Side-chain swaps in a minibinder against a single-stranded DNA-binding protein

The surface this binder covers is a stretch of strand, two helical regions and nearby loops on the single-stranded DNA-binding protein of Mesomycoplasma ovipneumoniae. It mixes aromatic, aliphatic and charged side chains. The binder is a helical protein of 92 residues.

Target sequence: MENQVNLIGRLTSSVNFKSSNNKHYIYFNLAVGNNSKTDFFTIFCFNEKFLKLAEWITKGSPLAVRCKLRSFVKNNKRELTLILEDFKLLETKKQFEKRKEKNFETLNLSQSNFDKP

Starting binder: NMSLKEMILFVAYKMSFVIKQMLKSLLGERSAREFIRLIASLIKAGKSKEEILREGRRFFREQMKKHGKEDDEFFDNLFEKKLREFLNRVLQ

The two are predicted to dock like this:
Amino acid sequence: MENQVNLIGRLTSSVNFKSSNNKHYIYFNLAVGNNSKTDFFTIFCFNEKFLKLAEWITKGSPLAVRCKLRSFVKNNKRELTLILEDFKLLETKKQFEKRKEKNFETLNLSQSNFDKP
Amino acid sequence: NMSLKEMILFVAYKMSFVIKQMLKSLLGERSAREFIRLIASLIKAGKSKEEILREGRRFFREQMKKHGKEDDEFFDNLFEKKLREFLNRVLQ
């Protein structure tokens, strides 16, 4: 039996960390597009290997993922979810560092550097 | 020696990307900024690595509780690990 979803796209925002009801995980949103349409998928990762993802992807990062579909019932409605099983980073550390700089990820700062003596 | 403002800028820039993402997504931007200021002030005051680590972990646990999130041993351990790595990098 086969249950596999393969996607290639770009993150729409930083990776989110979640802690709720004895569970810890991350999730992120992947924009998957073509010439005329973009689809947005939320991907959940419960594997402890998610540290590698959080260290190497952020808003705008390209990523290839292999997921499985899982279904569950919520409010008498069947819902689908994508669970990450594997991934491939599509940018180098150098490219990722440039992306972080471009995204200007500061918590509270206007830049004013200490002048040299 | 850096002024407090300069230390805040340094810590904000050098802090673990994972810690920054974790704080923002679990606790929000304000808590993330408060954490950076806390760590910067402790470093400027000359506190030891272990004292700073203890205070940082206490801050994280208090914020998790304040936001209605129970103790999460995984994130608590991850936070400690990344904060220790940061402190080892920036303190000699």

Every structure here is predicted, and every verdict on binding is computed from those models, with nothing measured. Each variant is made from, and compared with, the parent sequence, meaning the best design up to that point. All swaps are in the binder.

1. What does V18→A do in the binder's second helix? Result: The variant underperforms in silico and is set aside. Valine packs against target E55, while alanine also reaches A54 and forms a backbone hydrogen bond to E55. However, binder Q21 loses target F17 and binder S25 loses target N16, which may outweigh the local gain.

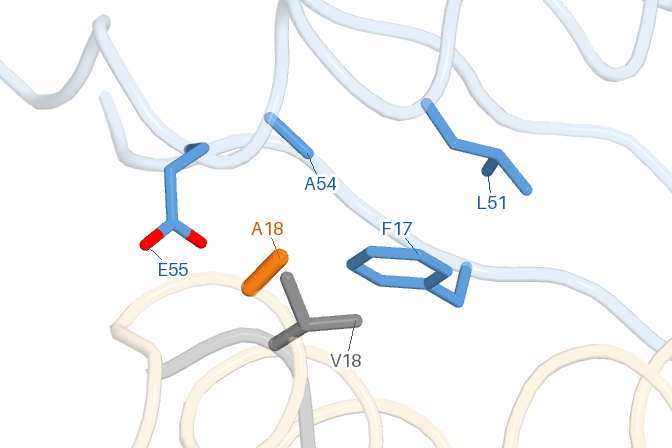
V18→A beside target F17, L51, A54 and E55, with the old side chain gray, the new one orange and target residues blue. Only one of the repeated predictions is pictured each time, with dashes for its possible hydrogen bonds; the discussion ignores those that don't recur across predictions.

2. How does L26→Y, farther along that helix, fare? Result: It is predicted to impair binding. Leucine rests on target F17 and K18, but the tyrosine variant cannot be placed reliably. The ring may be too bulky, though there are no trustworthy contacts to confirm this.

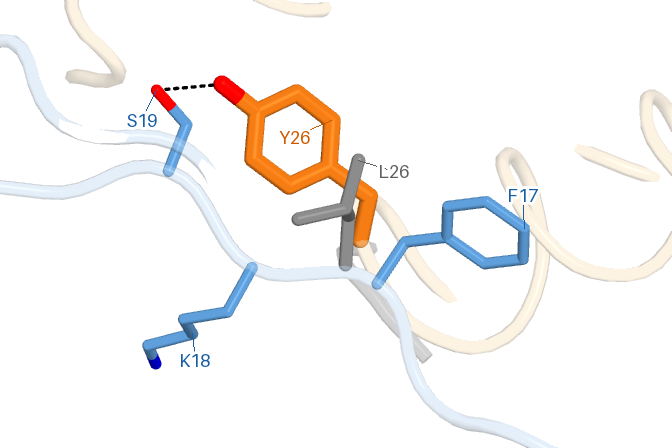
L26→Y with target F17, K18 and S19.

3. What about F75→H in the fifth helix? Result: This variant scores below the parent sequence. Phenylalanine spans target F17, K18, S19 and H24, whereas histidine keeps only H24. A smaller, more polar ring seems to cover this part of the strand poorly.

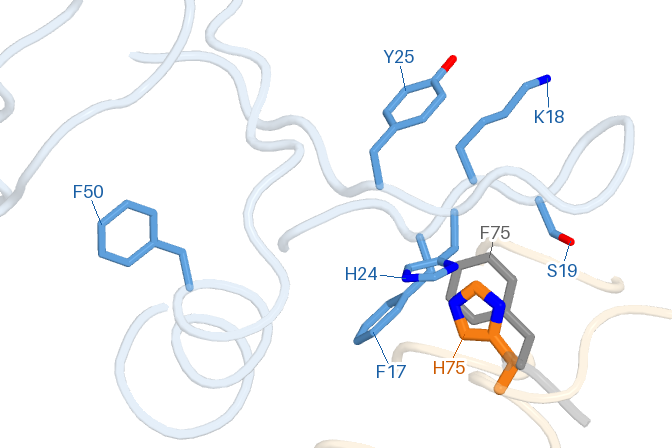
F75→H with target F17, K18, S19, H24, Y25 and F50.

4. What follows from F17→M in the binder's second helix? Result: The swap is predicted to improve binding and enters the parent sequence. Methionine keeps the phenylalanine's contacts with target T58, F96 and K100 and adds E55. A flexible hydrophobic chain plausibly fits between these two target regions better than a rigid ring.

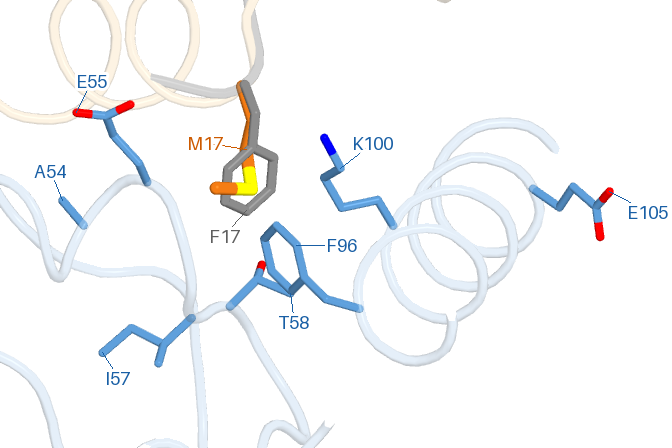
Binder F17→M with target A54, E55, I57, T58, F96, K100 and E105.

5. How does Y13→L in the first helix compare? Result: It underperforms in silico, so tyrosine stays. Leucine retains the contact with target F104 and adds E101, and binder S16 and V18 gain hydrogen bonds to target E55. Yet binder K82 loses its packing and salt bridge with E55, a possible reason for the decline.

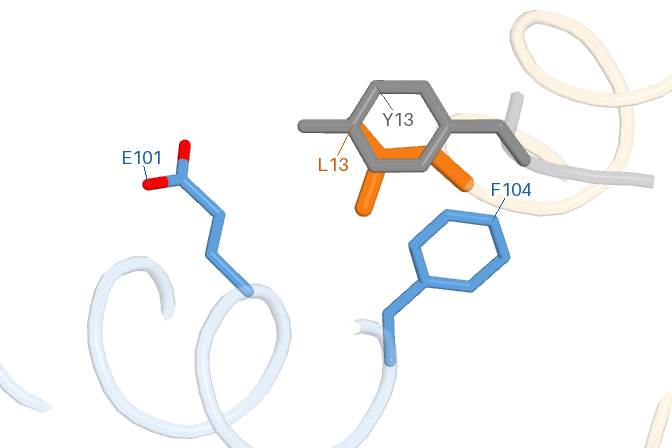
Y13→L with target E101 and F104.

6. What does V18→A do with M17 in the binder? Result: Now it outperforms the parent sequence in silico and is kept. Alanine again adds target A54 and a backbone hydrogen bond to E55. Binder S16 and M17 also gain hydrogen bonds to E55, and Q21 trades target F17 for V15, while binder L26 and K82 shed some packing. A small side chain may let the helix settle closer, but the benefit appears to depend on its neighbor.

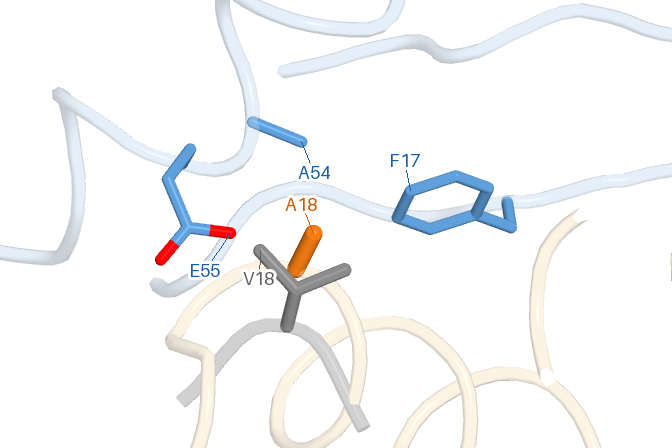
V18→A with target F17, A54 and E55.

7. What happens with Y13→L + K24→Q, in the first and second helices? Result: The pair is predicted to stabilize the complex, and both swaps carry forward. In this parent, tyrosine packs and hydrogen-bonds with target E101. Leucine gives up the bond but packs on both E101 and F104. Binder position 24 only grazes target S14, before and after. Neither swap can take the credit alone, especially as Y13→L lost ground in an earlier background.

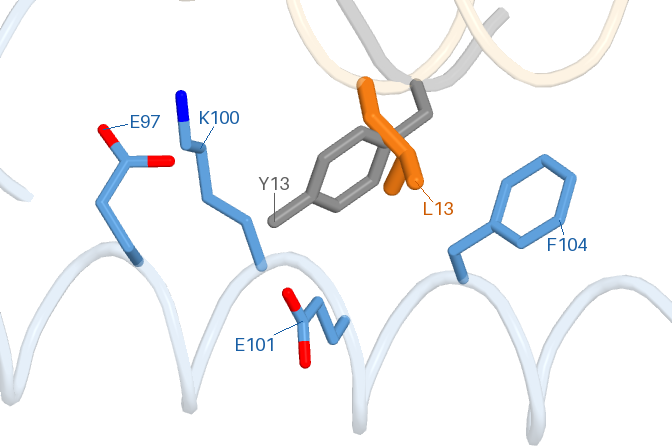
Y13→L with target E97, K100, E101 and F104.

8. Where does L78→R in the fifth helix lead? Result: The variant scores far below the parent sequence. Leucine packs against target L51, while arginine only brushes L51 and K52, and binder A18 loses its backbone bond with target A54. Replacing a hydrophobic contact with a positive charge near a lysine is probably a poor trade.

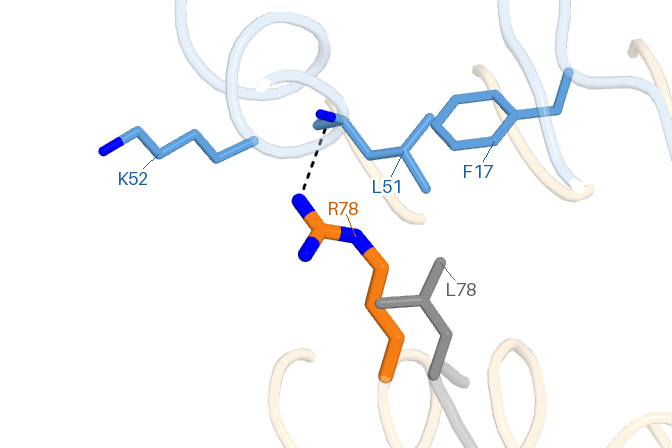
L78→R with target F17, L51 and K52.

9. How does F75→H fare in the current background? Result: It is predicted to impair binding severely. Phenylalanine covers target F17, K18, S19 and H24, and with histidine the model finds no dependable arrangement of the complex. This agrees with variant 3 in suggesting that the larger, less polar ring matters.

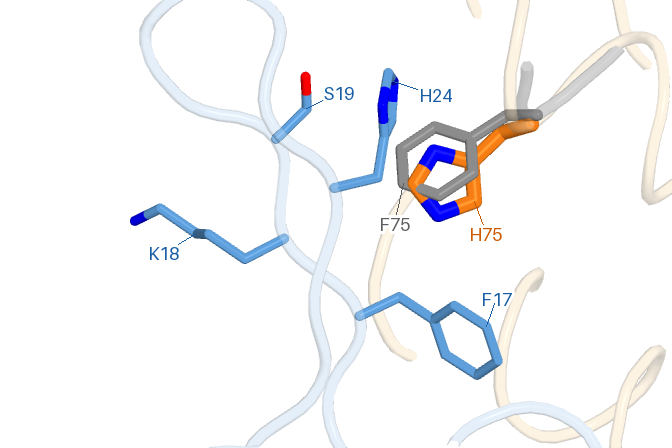
F75→H, laid onto the earlier design's pose, with target F17, K18, S19 and H24.

10. What is the effect of L26→Q in the second helix? Result: This swap scores above the parent sequence and is adopted. Leucine packs on target F17, whereas glutamine hydrogen-bonds to that residue's backbone. Binder S25 gains packing on target F17, and binder L13 shifts from target F104 to K100. A slender amide can likely satisfy exposed strand backbone in a way that leucine cannot and the bulkier tyrosine may not.

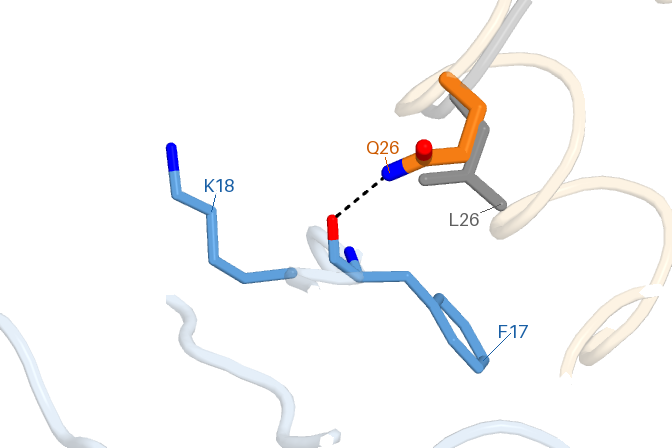
L26→Q with target F17 and K18.

11. What comes of F74→Y + F75→L, neighbors in the fifth helix? Result: Together they are predicted to destabilize the complex. At position 74, tyrosine keeps target H24 and F50 but loses L51. At 75, leucine keeps S19 but loses F17 and H24. Binder D72 also lets go of target H24. The patch thins on both sides, so the blame cannot be divided.

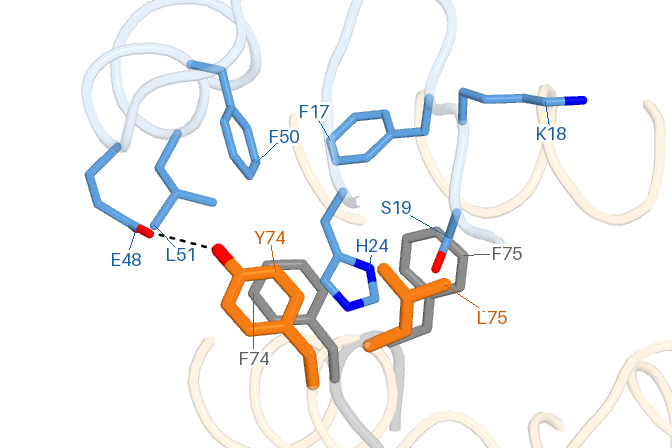
F74→Y + F75→L with target F17, K18, S19, H24, E48, F50 and L51.

12. And K82→Y, later in the same helix? Result: It underperforms in silico by a wide margin. Lysine forms a salt bridge with target E55, and tyrosine merely packs there. Binder L13 also loses its hold on target K100, and binder S25 its packing on target F17. The charge pair may help position the whole binder.

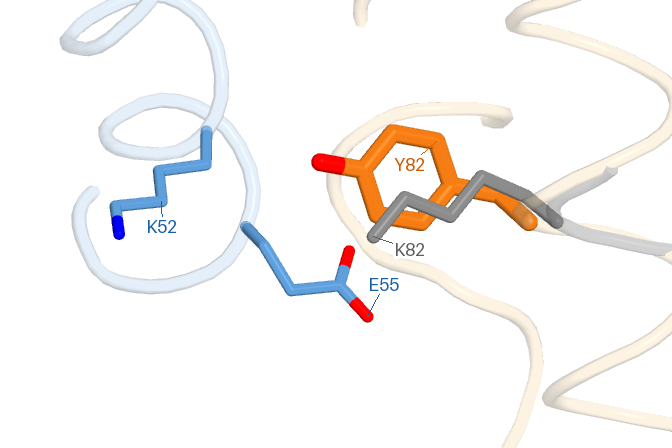
K82→Y with target K52 and E55.

13. How does the fifth helix respond to F74→L? Result: The variant scores below the parent sequence. Phenylalanine touches target H24, F50 and L51, but leucine reaches only H24, suggesting that it is too small to bridge them. Binder L13 and S25 lose contacts too. A new salt bridge from binder K5 to target D115 and packing of binder A12 on target F114 do not compensate.

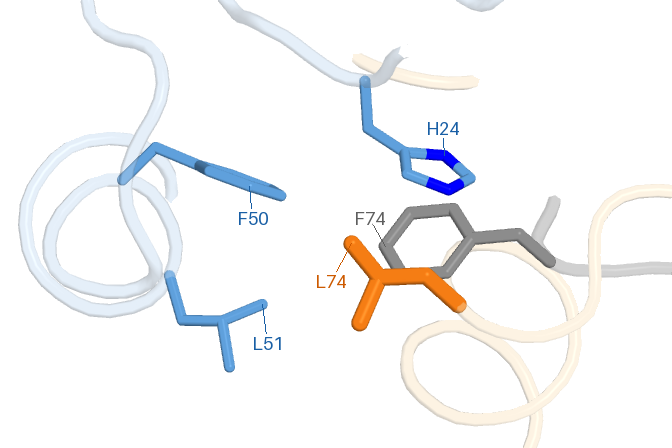
F74→L with target H24, F50 and L51.

14. What does F75→V do next door? Result: A large loss of binding is predicted. Where phenylalanine packs on target F17, S19 and H24, valine scarcely reaches the latter two. Contacts shift elsewhere, with binder L13 leaving target K100 and binder Q21 leaving target T58. Hydrophobicity alone seems insufficient without the reach of a ring.

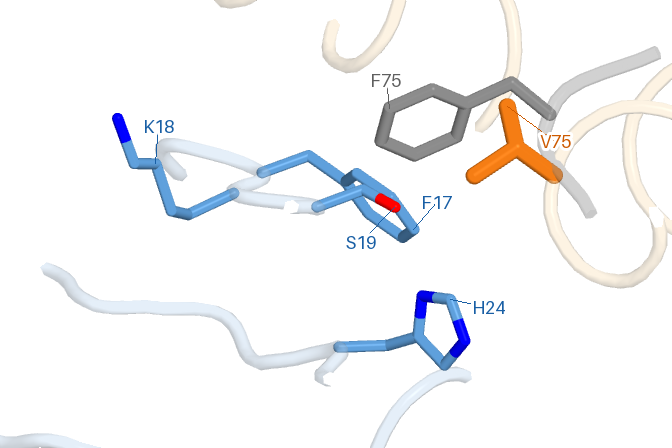
F75→V with target F17, K18, S19 and H24.

15. What about L9→F in the first helix? Result: It scores about level with the parent sequence, which keeps its leucine. Both side chains pack on target F104, and phenylalanine adds E101. The position appears to accept either hydrophobic group, and the extra contact brings no clear predicted benefit.

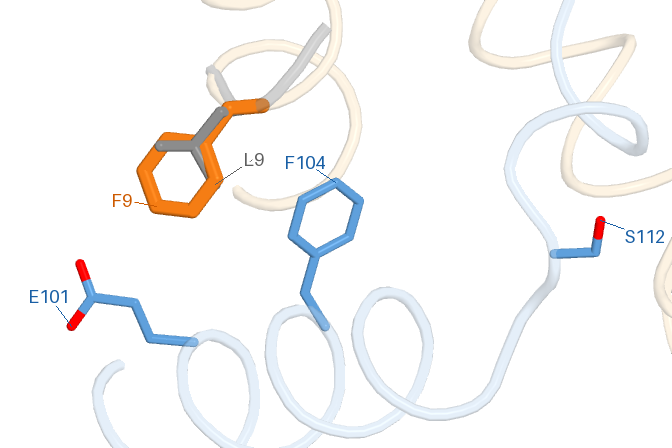
L9→F with target E101, F104 and S112.

16. How does E29→L in the third helix compare? Result: Predicted binding is essentially unchanged, and glutamate stays. Either residue packs against target L107. That a charged and a hydrophobic side chain serve about equally suggests this contact is undemanding.

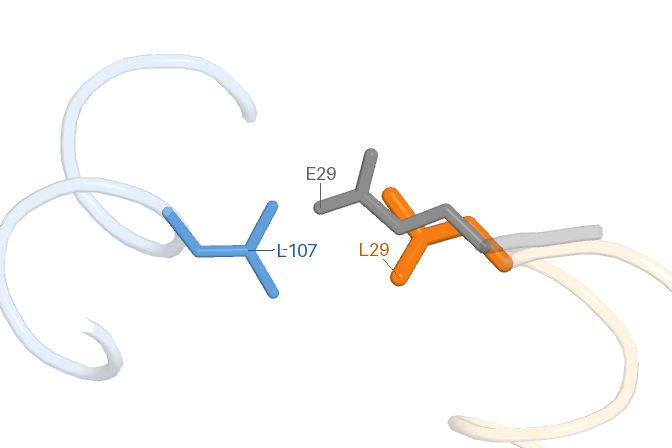
E29→L with target L107.

17. What follows from L13→A + M22→F, in the first and second helices? Result: The pair is predicted to destabilize the complex greatly. Alanine keeps the backbone hydrogen bond to target K100 but loses leucine's packing on K100 and E101. Phenylalanine, like methionine, rests on target F17. The salt bridge between binder K82 and target E55 also disappears. Lost packing is a plausible cause, but neither swap is isolated.

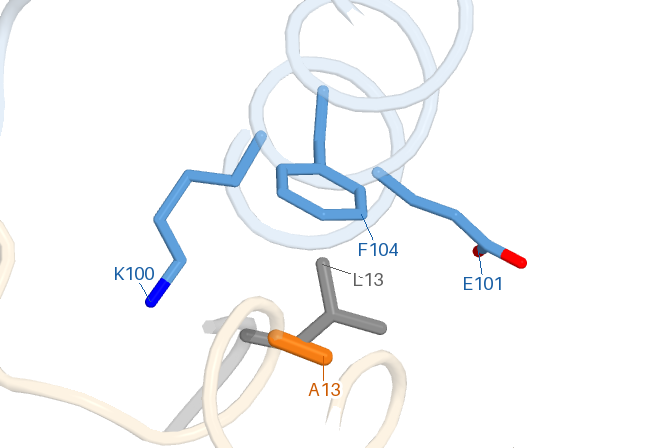
L13→A with target K100, E101 and F104.

18. What happens with A18→V + F75→Y, in the second and fifth helices? Result: The variant performs much like the parent sequence in silico and is not adopted. Valine adds packing on target F17 but loses alanine's backbone bonds with A54 and E55. Tyrosine preserves the ring's contacts with target F17, S19 and H24 and adds a hydrogen bond to the K18 backbone. The swaps may offset each other, or each may matter little.

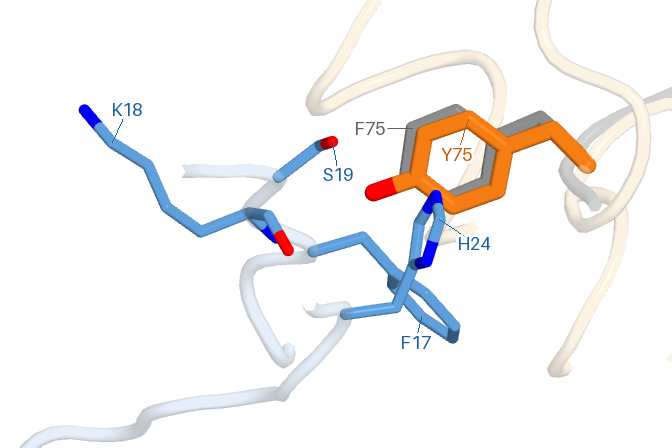
F75→Y with target F17, K18, S19 and H24.

19. What is the effect of F74→S in the fifth helix? Result: It is predicted to impair binding and is set aside. Serine hydrogen-bonds to the side chain and backbone of target H24 and touches N22 and K23, but gives up phenylalanine's packing on H24, F50 and L51. Binder D72 loses target H24, and binder L78 loses target L51. The new polar bonds apparently cannot replace the hydrophobic cluster.

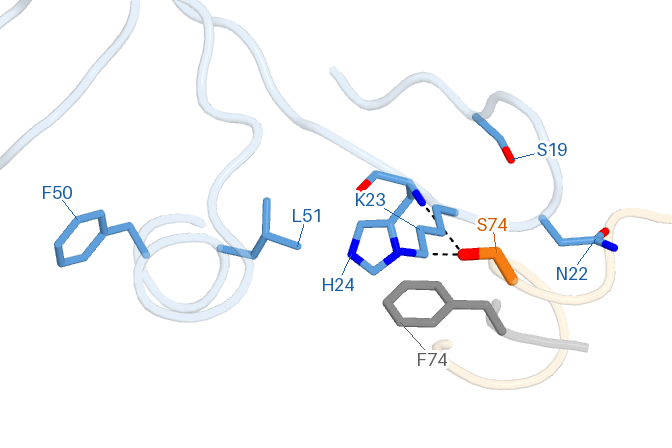
F74→S with target S19, N22, K23, H24, F50 and L51.

The best design overall is variant 10, carrying Y13→L + F17→M + V18→A + K24→Q + L26→Q. It scores far above the starting binder, and its interface is predicted with confidence.

Final binder: NMSLKEMILFVALKMSMAIKQMLQSQLGERSAREFIRLIASLIKAGKSKEEILREGRRFFREQMKKHGKEDDEFFDNLFEKKLREFLNRVLQ

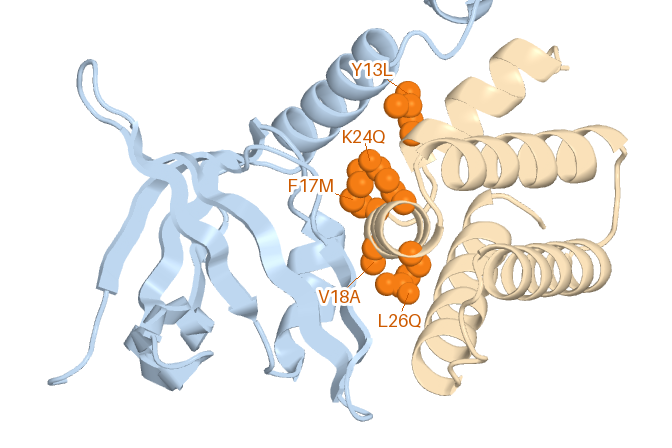
The whole final complex, with the target pale blue, the binder pale orange and side chains that differ from the start as orange spheres.

What does this target want from a binder? Over target F17, S19, H24, F50 and L51, the predictions favor a hydrophobic cluster of binder F74, F75 and L78. Tyrosine may be tolerated at 75, though it appears only in a paired swap. Around target E55, they favor a positive charge at binder 82, flexible methionine at 17 and, alongside that methionine, a small alanine at 18.

Along the target strand, the models prefer glutamine at binder 26, which bonds to the backbone of target F17. Binder Q21 also makes hydrogen bonds, to target T58 and the backbones of V15, A54 and I57, although no swap tests it. Leucine at binder 13 covers target K100 and E101, with a predicted benefit seen only together with Q24. Binder positions 9 and 29 appear more forgiving.

The predictions argue against smaller side chains at binder 74 or 75, arginine at 78, tyrosine at 26 and removal of the charge at 82. They also favor judging each swap in its current background, since the same change can lose in one parent sequence and win in another.